# Side-chain swaps in a minibinder for a bZIP protein

The target is a BZIP domain-containing protein from Mesangiospermae.

Target sequence: MKTHTLMTCEGIENNGGGVLSEELQLQVSNLPKNGAEWVETLVNEMTNSFDINDAKARASLVLEVLGKSIRTQAAADVADNLHQENARLKEKMELLIRENSILKRAVAIQYKRQKEADKKTSELQLLKQLVAQYQERLRILEVNNYALTVHLKQAHQQSNSMSSCYPPDVC

Starting binder: SNAQKALERRYYRLALQLTGAKGYIDQLFEVASSDVSSKEDAKAKKDRIEELMEKLKEAVATAFEIMEQITAILKAN

In silico complex, binder last:
């Protein structure tokens, strides 16, 4: 009851050669998908073997097929993931390039407007200086004009009070 | 008997190796399906797969050693 041929590899000696070839081809095209199925495949190959050296050779082949399958799947998944991330980053880059171009244009327009405003401010300052100069010159002229007016009034009053007040020069 | 106890110990150890192999294969499928966001992650994924494959090969090799020990016990008794 307990001494089952679980470990014996010899009891199956039927049609090993052809059966192995077909089983491996089928398993490659419909590969096991989890650890339990792979271990079952491994045990089945060992059970169908002629001796322990044949069992080791079959086990090695099963592990080689598994390794190829895993490495192929991993390489394909990595490439797919990197392609998707590359496409996403490319989309982000294109959006940022467009935004950058718009902002560059806006900054250039604003810079041009600032330079024009600075020019007008400088012009206004020069005009203010010129106006101040004319105002000072006008102030000086007004003072001089007042002084001359006062002098003329004094000369006329003196002239009138001396002799032109009454003209009877027999003139 | 002594032979019976020796066989029971070997069968138990064999079952542990097969359970370990199943676990390594499950982990291989999980790692193979994992997302990768960088070249460093892709290398780490590849390195982890090779590490698990080596552990799996060791478990299978140990299973064969245990099977040879079982055969020797049966032949001696």

All structures here are modeled, so read every effect on binding as a prediction, not a measurement.

## The binder's two helices

Q: What does A21->F + F64->V do to the starting binder?

A: It brings a large predicted loss. Binder A21, on helix 1, only grazes target V39, while F64, on helix 2, lies against target M46, I52, A55, K56 and A59. The variant cannot be placed reliably on the target. Crowding at 21 and lost hydrophobic coverage at 64 are both plausible causes. The starting binder remains the template, the best design so far, from which each variant is made.

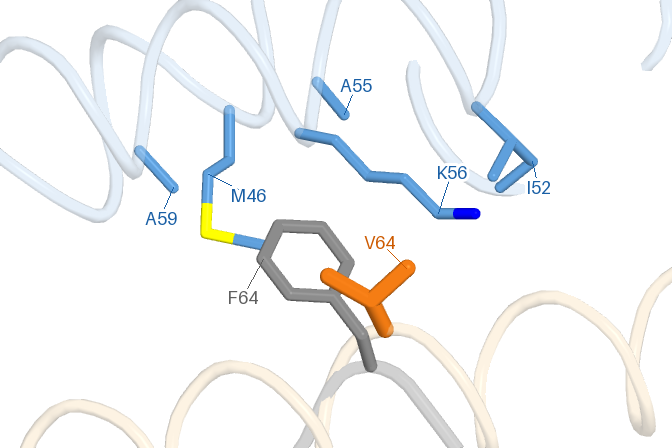
Binder F64->V beside target M46, I52, A55, K56 and A59, with the old side chain gray, the new one orange and target residues blue. Here and below, any dashes link polar atoms that lie close in one sampled model; the description keeps to bonds found in a majority of the models.

Q: How does I49->L + K57->Y fare on helix 2?

A: The pair is computed to be strongly unfavorable. In the template, I49 meets target I70 and K57 brushes target L63. Leucine branches differently from isoleucine and tyrosine adds a bulky ring, so either might disturb the fit, but there is no dependable model of the complex to check. Both swaps are dropped.

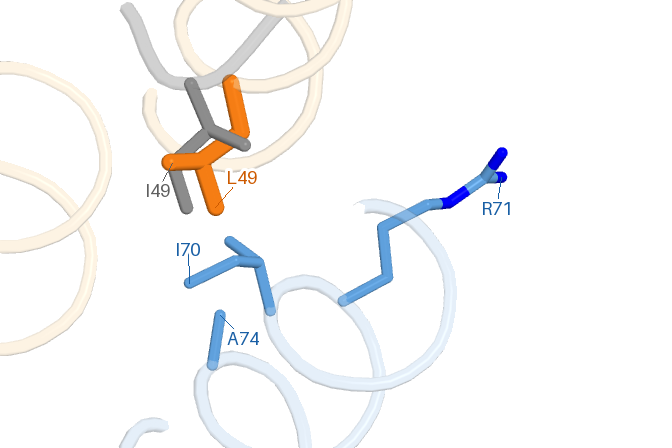
Binder I49->L near target I70, R71 and A74.

Q: What about A21->V + K22->Q on helix 1?

A: Predicted affinity increases, and this variant becomes the template. Binder V21 rests against target V39, which alanine hardly reached, and Q22 keeps lysine's contacts with target G35 and A36. A slightly larger hydrophobic group may fill a gap, though removing the charge at 22 could also contribute.

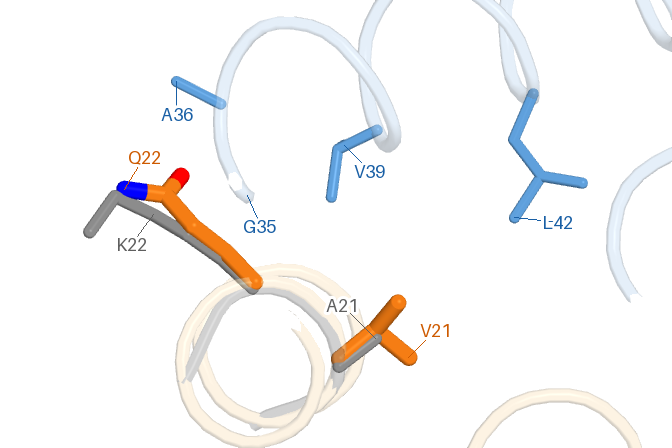
Binder A21->V + K22->Q with target G35, A36, V39 and L42.

Q: Does E8->N, early in helix 1, matter?

A: The predicted effect is about neutral, so the template stands. Neither side chain makes lasting contact with the target. Farther along, binder A32 loses touch with target Q73 and A74 at no evident cost.

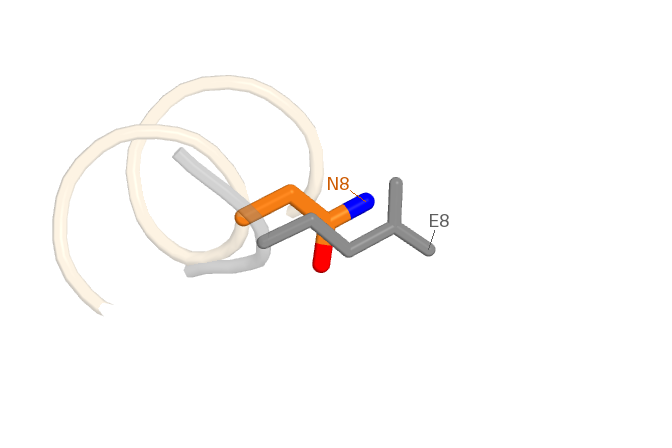
Binder E8->N, with no target residue close enough to draw.

## The binder's loop and the patch around target I52

Q: What follows from S37->Q + F64->M?

A: Predicted binding hardly changes, and neither swap is kept. Binder loop position 37 gives up a faint contact with target E85. M64 holds on to target M46 and K56 but not I52, A55 or A59, and binder A32 loses target A74. The ring's broad footprint at 64 appears dispensable.

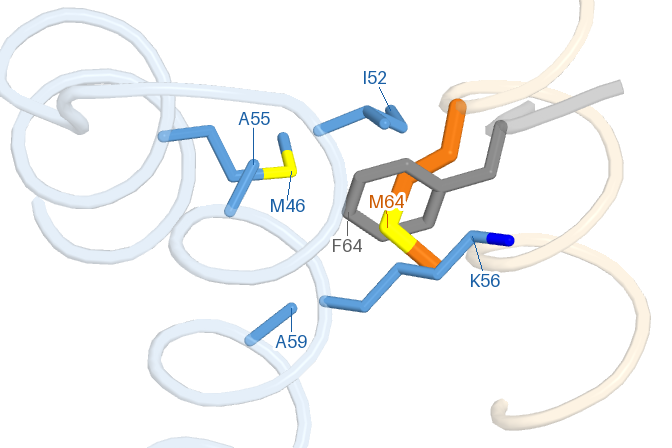
Binder F64->M facing target M46, I52, A55, K56 and A59.

Q: And T71->M, toward the end of helix 2?

A: This swap is predicted to strengthen binding and joins the template. Binder T71 has no steady partner, whereas methionine reaches target I52. Its longer, flexible, nonpolar side chain probably helps by covering this hydrophobic residue, even as binder A32 slips away from target Q73.

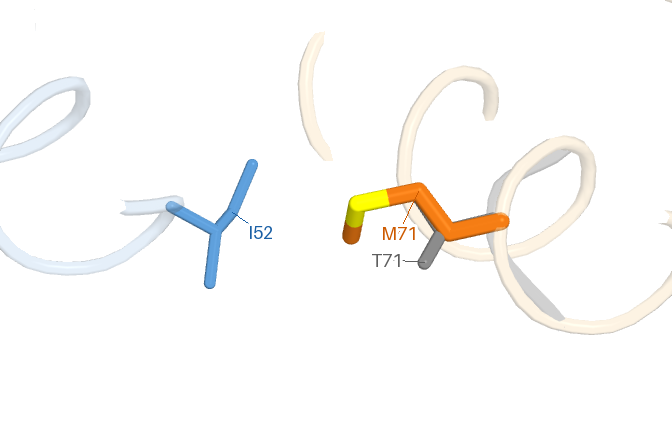
Binder T71->M next to target I52.

## The contacts near target G35 and V78

Q: What happens with D26->H + S38->A?

A: Predicted affinity decreases sharply, and the variant is set aside. Binder D26 hydrogen-bonds to the backbone of target G35, while S38, in the loop, just skims target L82. Aspartate is a good acceptor for a backbone NH, and histidine may not reproduce that geometry. This remains an inference, since the swaps come together and yield no trustworthy bound arrangement.

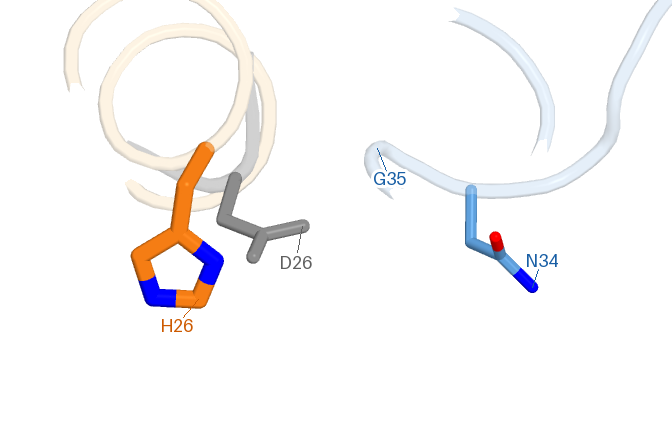
Binder D26->H beside target N34 and G35.

Q: Where does K46->F + F64->L leave the design?

A: The predicted effect is positive, making this the new template. Binder K46 has no consistent contact, but F46 settles on target A74, A75 and V78, whose small nonpolar side chains could make a good bed for a ring. L64 retains target M46, A55 and K56 while releasing I52 and A59.

Other contacts shift too. Binder L18, Q22 and V60 pick up target V43, V39 and L42, respectively. Binder A32 leaves target I70, binder M71 leaves target I52, and the salt bridge from binder E68 to target K56 disappears. This variant alone cannot assign the gain to either swap.

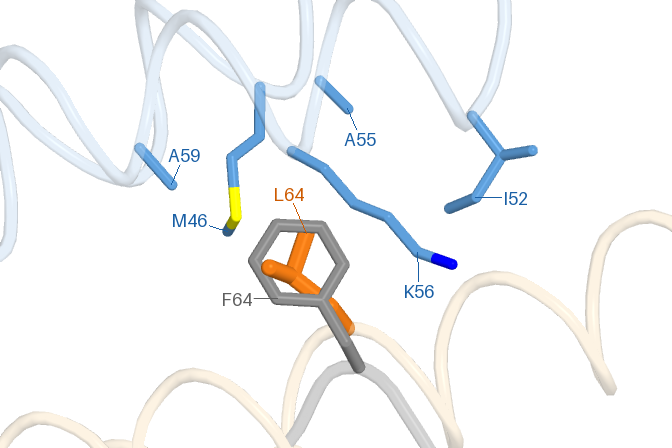
Binder F64->L among target M46, I52, A55, K56 and A59.

## Target W38 and the binder's periphery

Q: What does F29->Y, an added hydroxyl on helix 1, change?

A: Predicted affinity stays about level, so F29 remains. Binder F29 touches target N34, W38, L66 and I70. Tyrosine trades L66 for target K33 and hydrogen-bonds to target W38 and the P32 backbone, while binder M71 regains target I52. The new bonds may only repay the cost of taking the hydroxyl out of water.

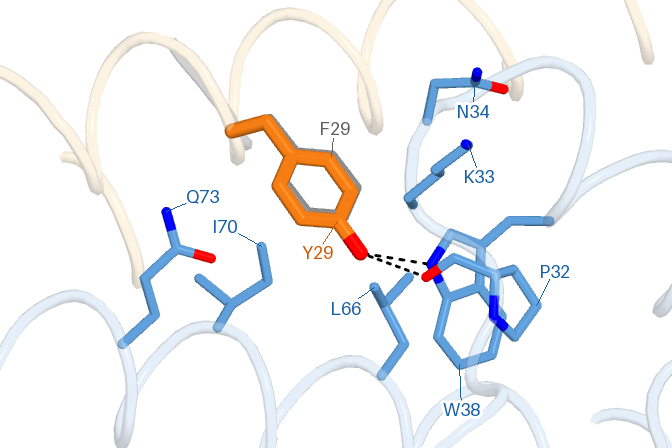
Binder F29->Y with target P32, K33, N34, W38, L66, I70 and Q73.

Q: How does I70->V + L74->Q, near the binder's C terminus, compare?

A: It is computed to be roughly neutral and is not carried forward. Neither position steadily engages the target before or after, which may explain why reducing their hydrophobicity matters so little.

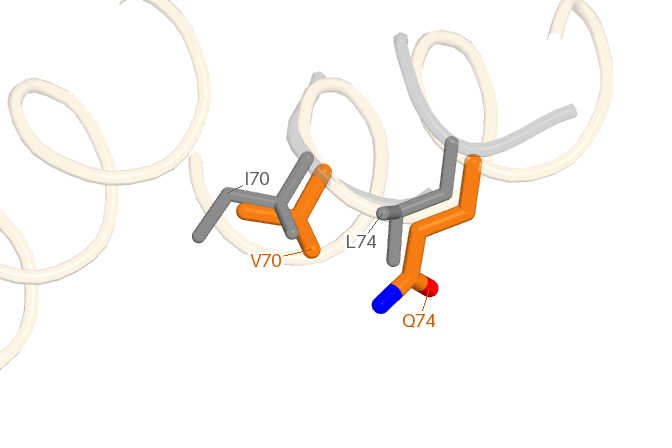
Binder I70->V + L74->Q, with no target residue near enough to show.

Q: What if E8->N returns as E8->N + T62->S?

A: There is no clear predicted gain or loss, and the template is unchanged. Binder position 8 again finds no lasting partner on the target, and neither threonine nor serine finds one at position 62 on helix 2.

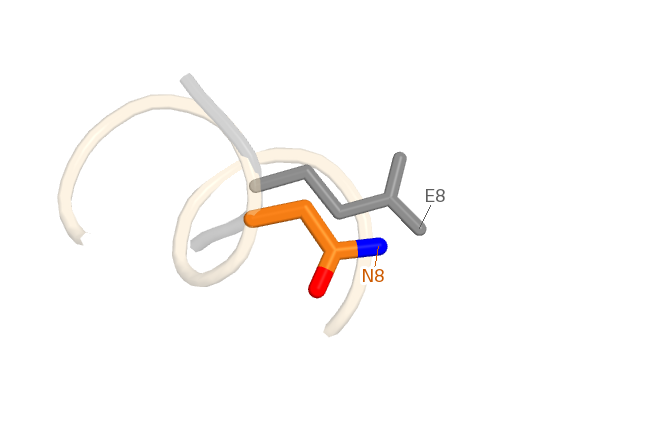
Binder E8->N, without any target residue in drawing range.

## Helix 1 against target L66 and I70

Q: What is the effect of L28->E + S33->L?

A: The predicted effect is strongly negative, so both swaps are discarded. Binder L28 leans on target I70, and S33 lightly touches target Q73 and D77. Putting a charge against a hydrophobic isoleucine is a likely problem. However, the variant's position on the target is uncertain, and L33 may share responsibility.

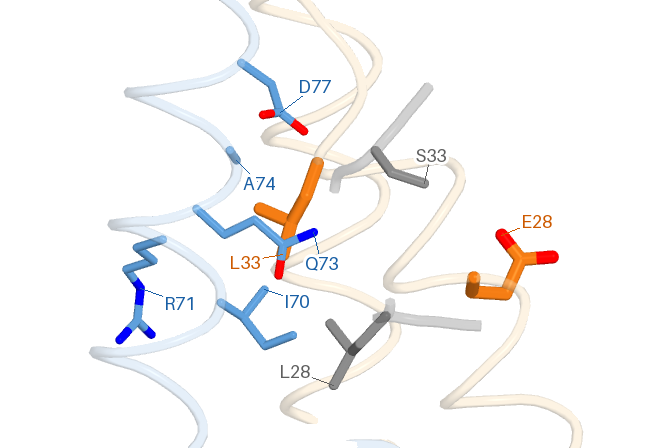
Binder L28->E + S33->L, laid onto the template's pose, near target I70, R71, Q73, A74 and D77.

Q: How does the design respond to I25->F alone?

A: The swap is predicted to weaken binding greatly, and I25 stays. Binder I25 nestles against target G35, W38 and L66. Phenylalanine keeps those partners and adds target V39 and L63, while binder A32 regains target I70. The contacts alone do not explain the loss. Perhaps the ring touches more because it is too large for the space.

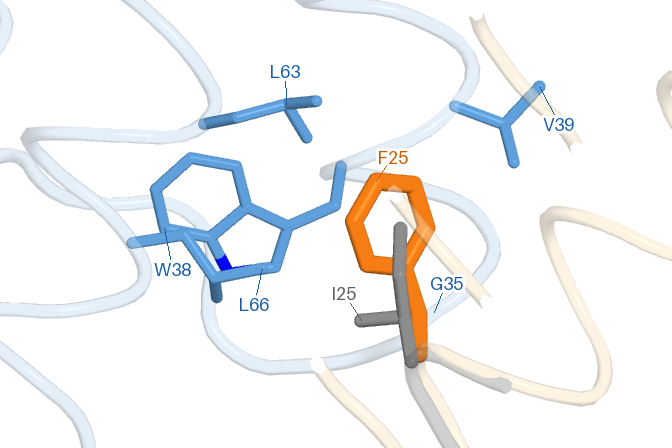
Binder I25->F amid target G35, W38, V39, L63 and L66.

## Helix 2 against target M46 and K56

Q: What comes of R13->M + L64->I?

A: Predicted binding is much the same, leaving the template in place. Binder position 13, on helix 1, has no stable target contact either way. I64 keeps target M46 and K56 and exchanges A55 for I52, and binder A32 recovers target I70. Position 64 seems to accept either branching pattern.

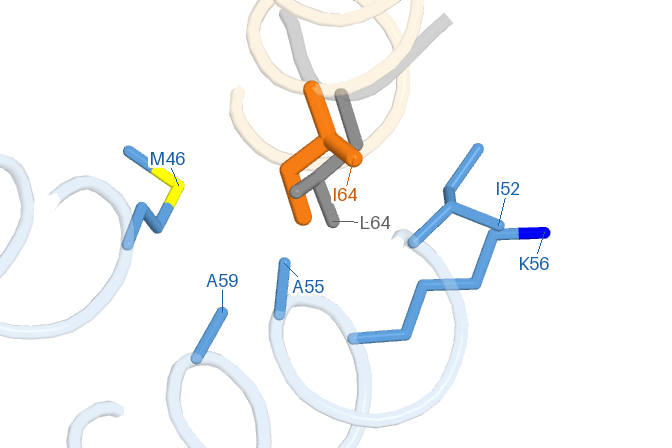
Binder L64->I against target M46, I52, A55, K56 and A59.

Q: What does S33->K + L64->F do?

A: The computed effect is negligible, and the template is retained. Binder K33, like serine, only grazes target Q73 and D77. F64 recovers target I52 and A59, binder E68 again forms its salt bridge with target K56, and binder M71 returns to target I52. Meanwhile, binder L18 and V60 lose target V43 and L42.

Since restoring F64 makes so little difference, F46 is the likelier source of the earlier predicted gain, although the accompanying K33 prevents a clean comparison.

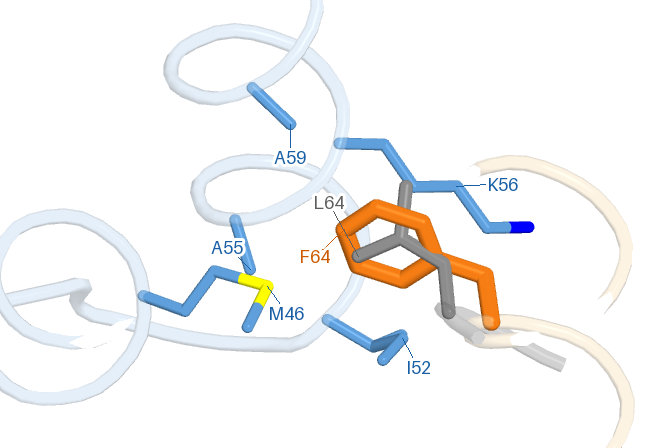
Binder L64->F alongside target M46, I52, A55, K56 and A59.

## The whole interface

The best design overall carries A21->V + K22->Q + K46->F + F64->L + T71->M. It shows a large predicted gain over the start, and its interface is modeled with confidence.

Final binder: SNAQKALERRYYRLALQLTGVQGYIDQLFEVASSDVSSKEDAKAKFDRIEELMEKLKEAVATALEIMEQIMAILKAN

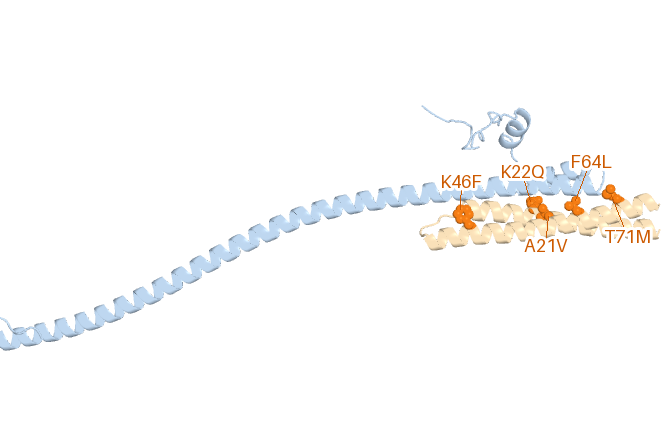
The final complex, with the target pale blue, the binder pale orange and side chains that differ from the start as orange spheres.

The predictions favor a mostly hydrophobic face spanning both binder helices. On helix 1, I25, L28 and F29 cover the surface formed by target W38, L66 and I70. On helix 2, F46 lies over target A74, A75 and V78, while I49, M53, L56, V60 and M67 extend the strip past target I70 and L63 to M46. Polar links come from binder D26 to the target G35 backbone and from binder E50 to target R71, though that salt bridge is never tested.

Binder position 64 appears to suit a medium or large hydrophobic residue, with leucine, isoleucine, methionine and phenylalanine all tolerated. V21 with Q22 is favored as a pair. M71 is also favorable when introduced, although its contact with target I52 does not persist in the final model.

The clearest thing to avoid is phenylalanine at binder position 25. Paired swaps also suggest caution about a ring at 21, a charge at 28, valine at 64, and replacing D26 or I49, without isolating any of them. Apart from M71 and F46, which reach nonpolar target surface, swaps at positions with no target contact do little to predicted affinity.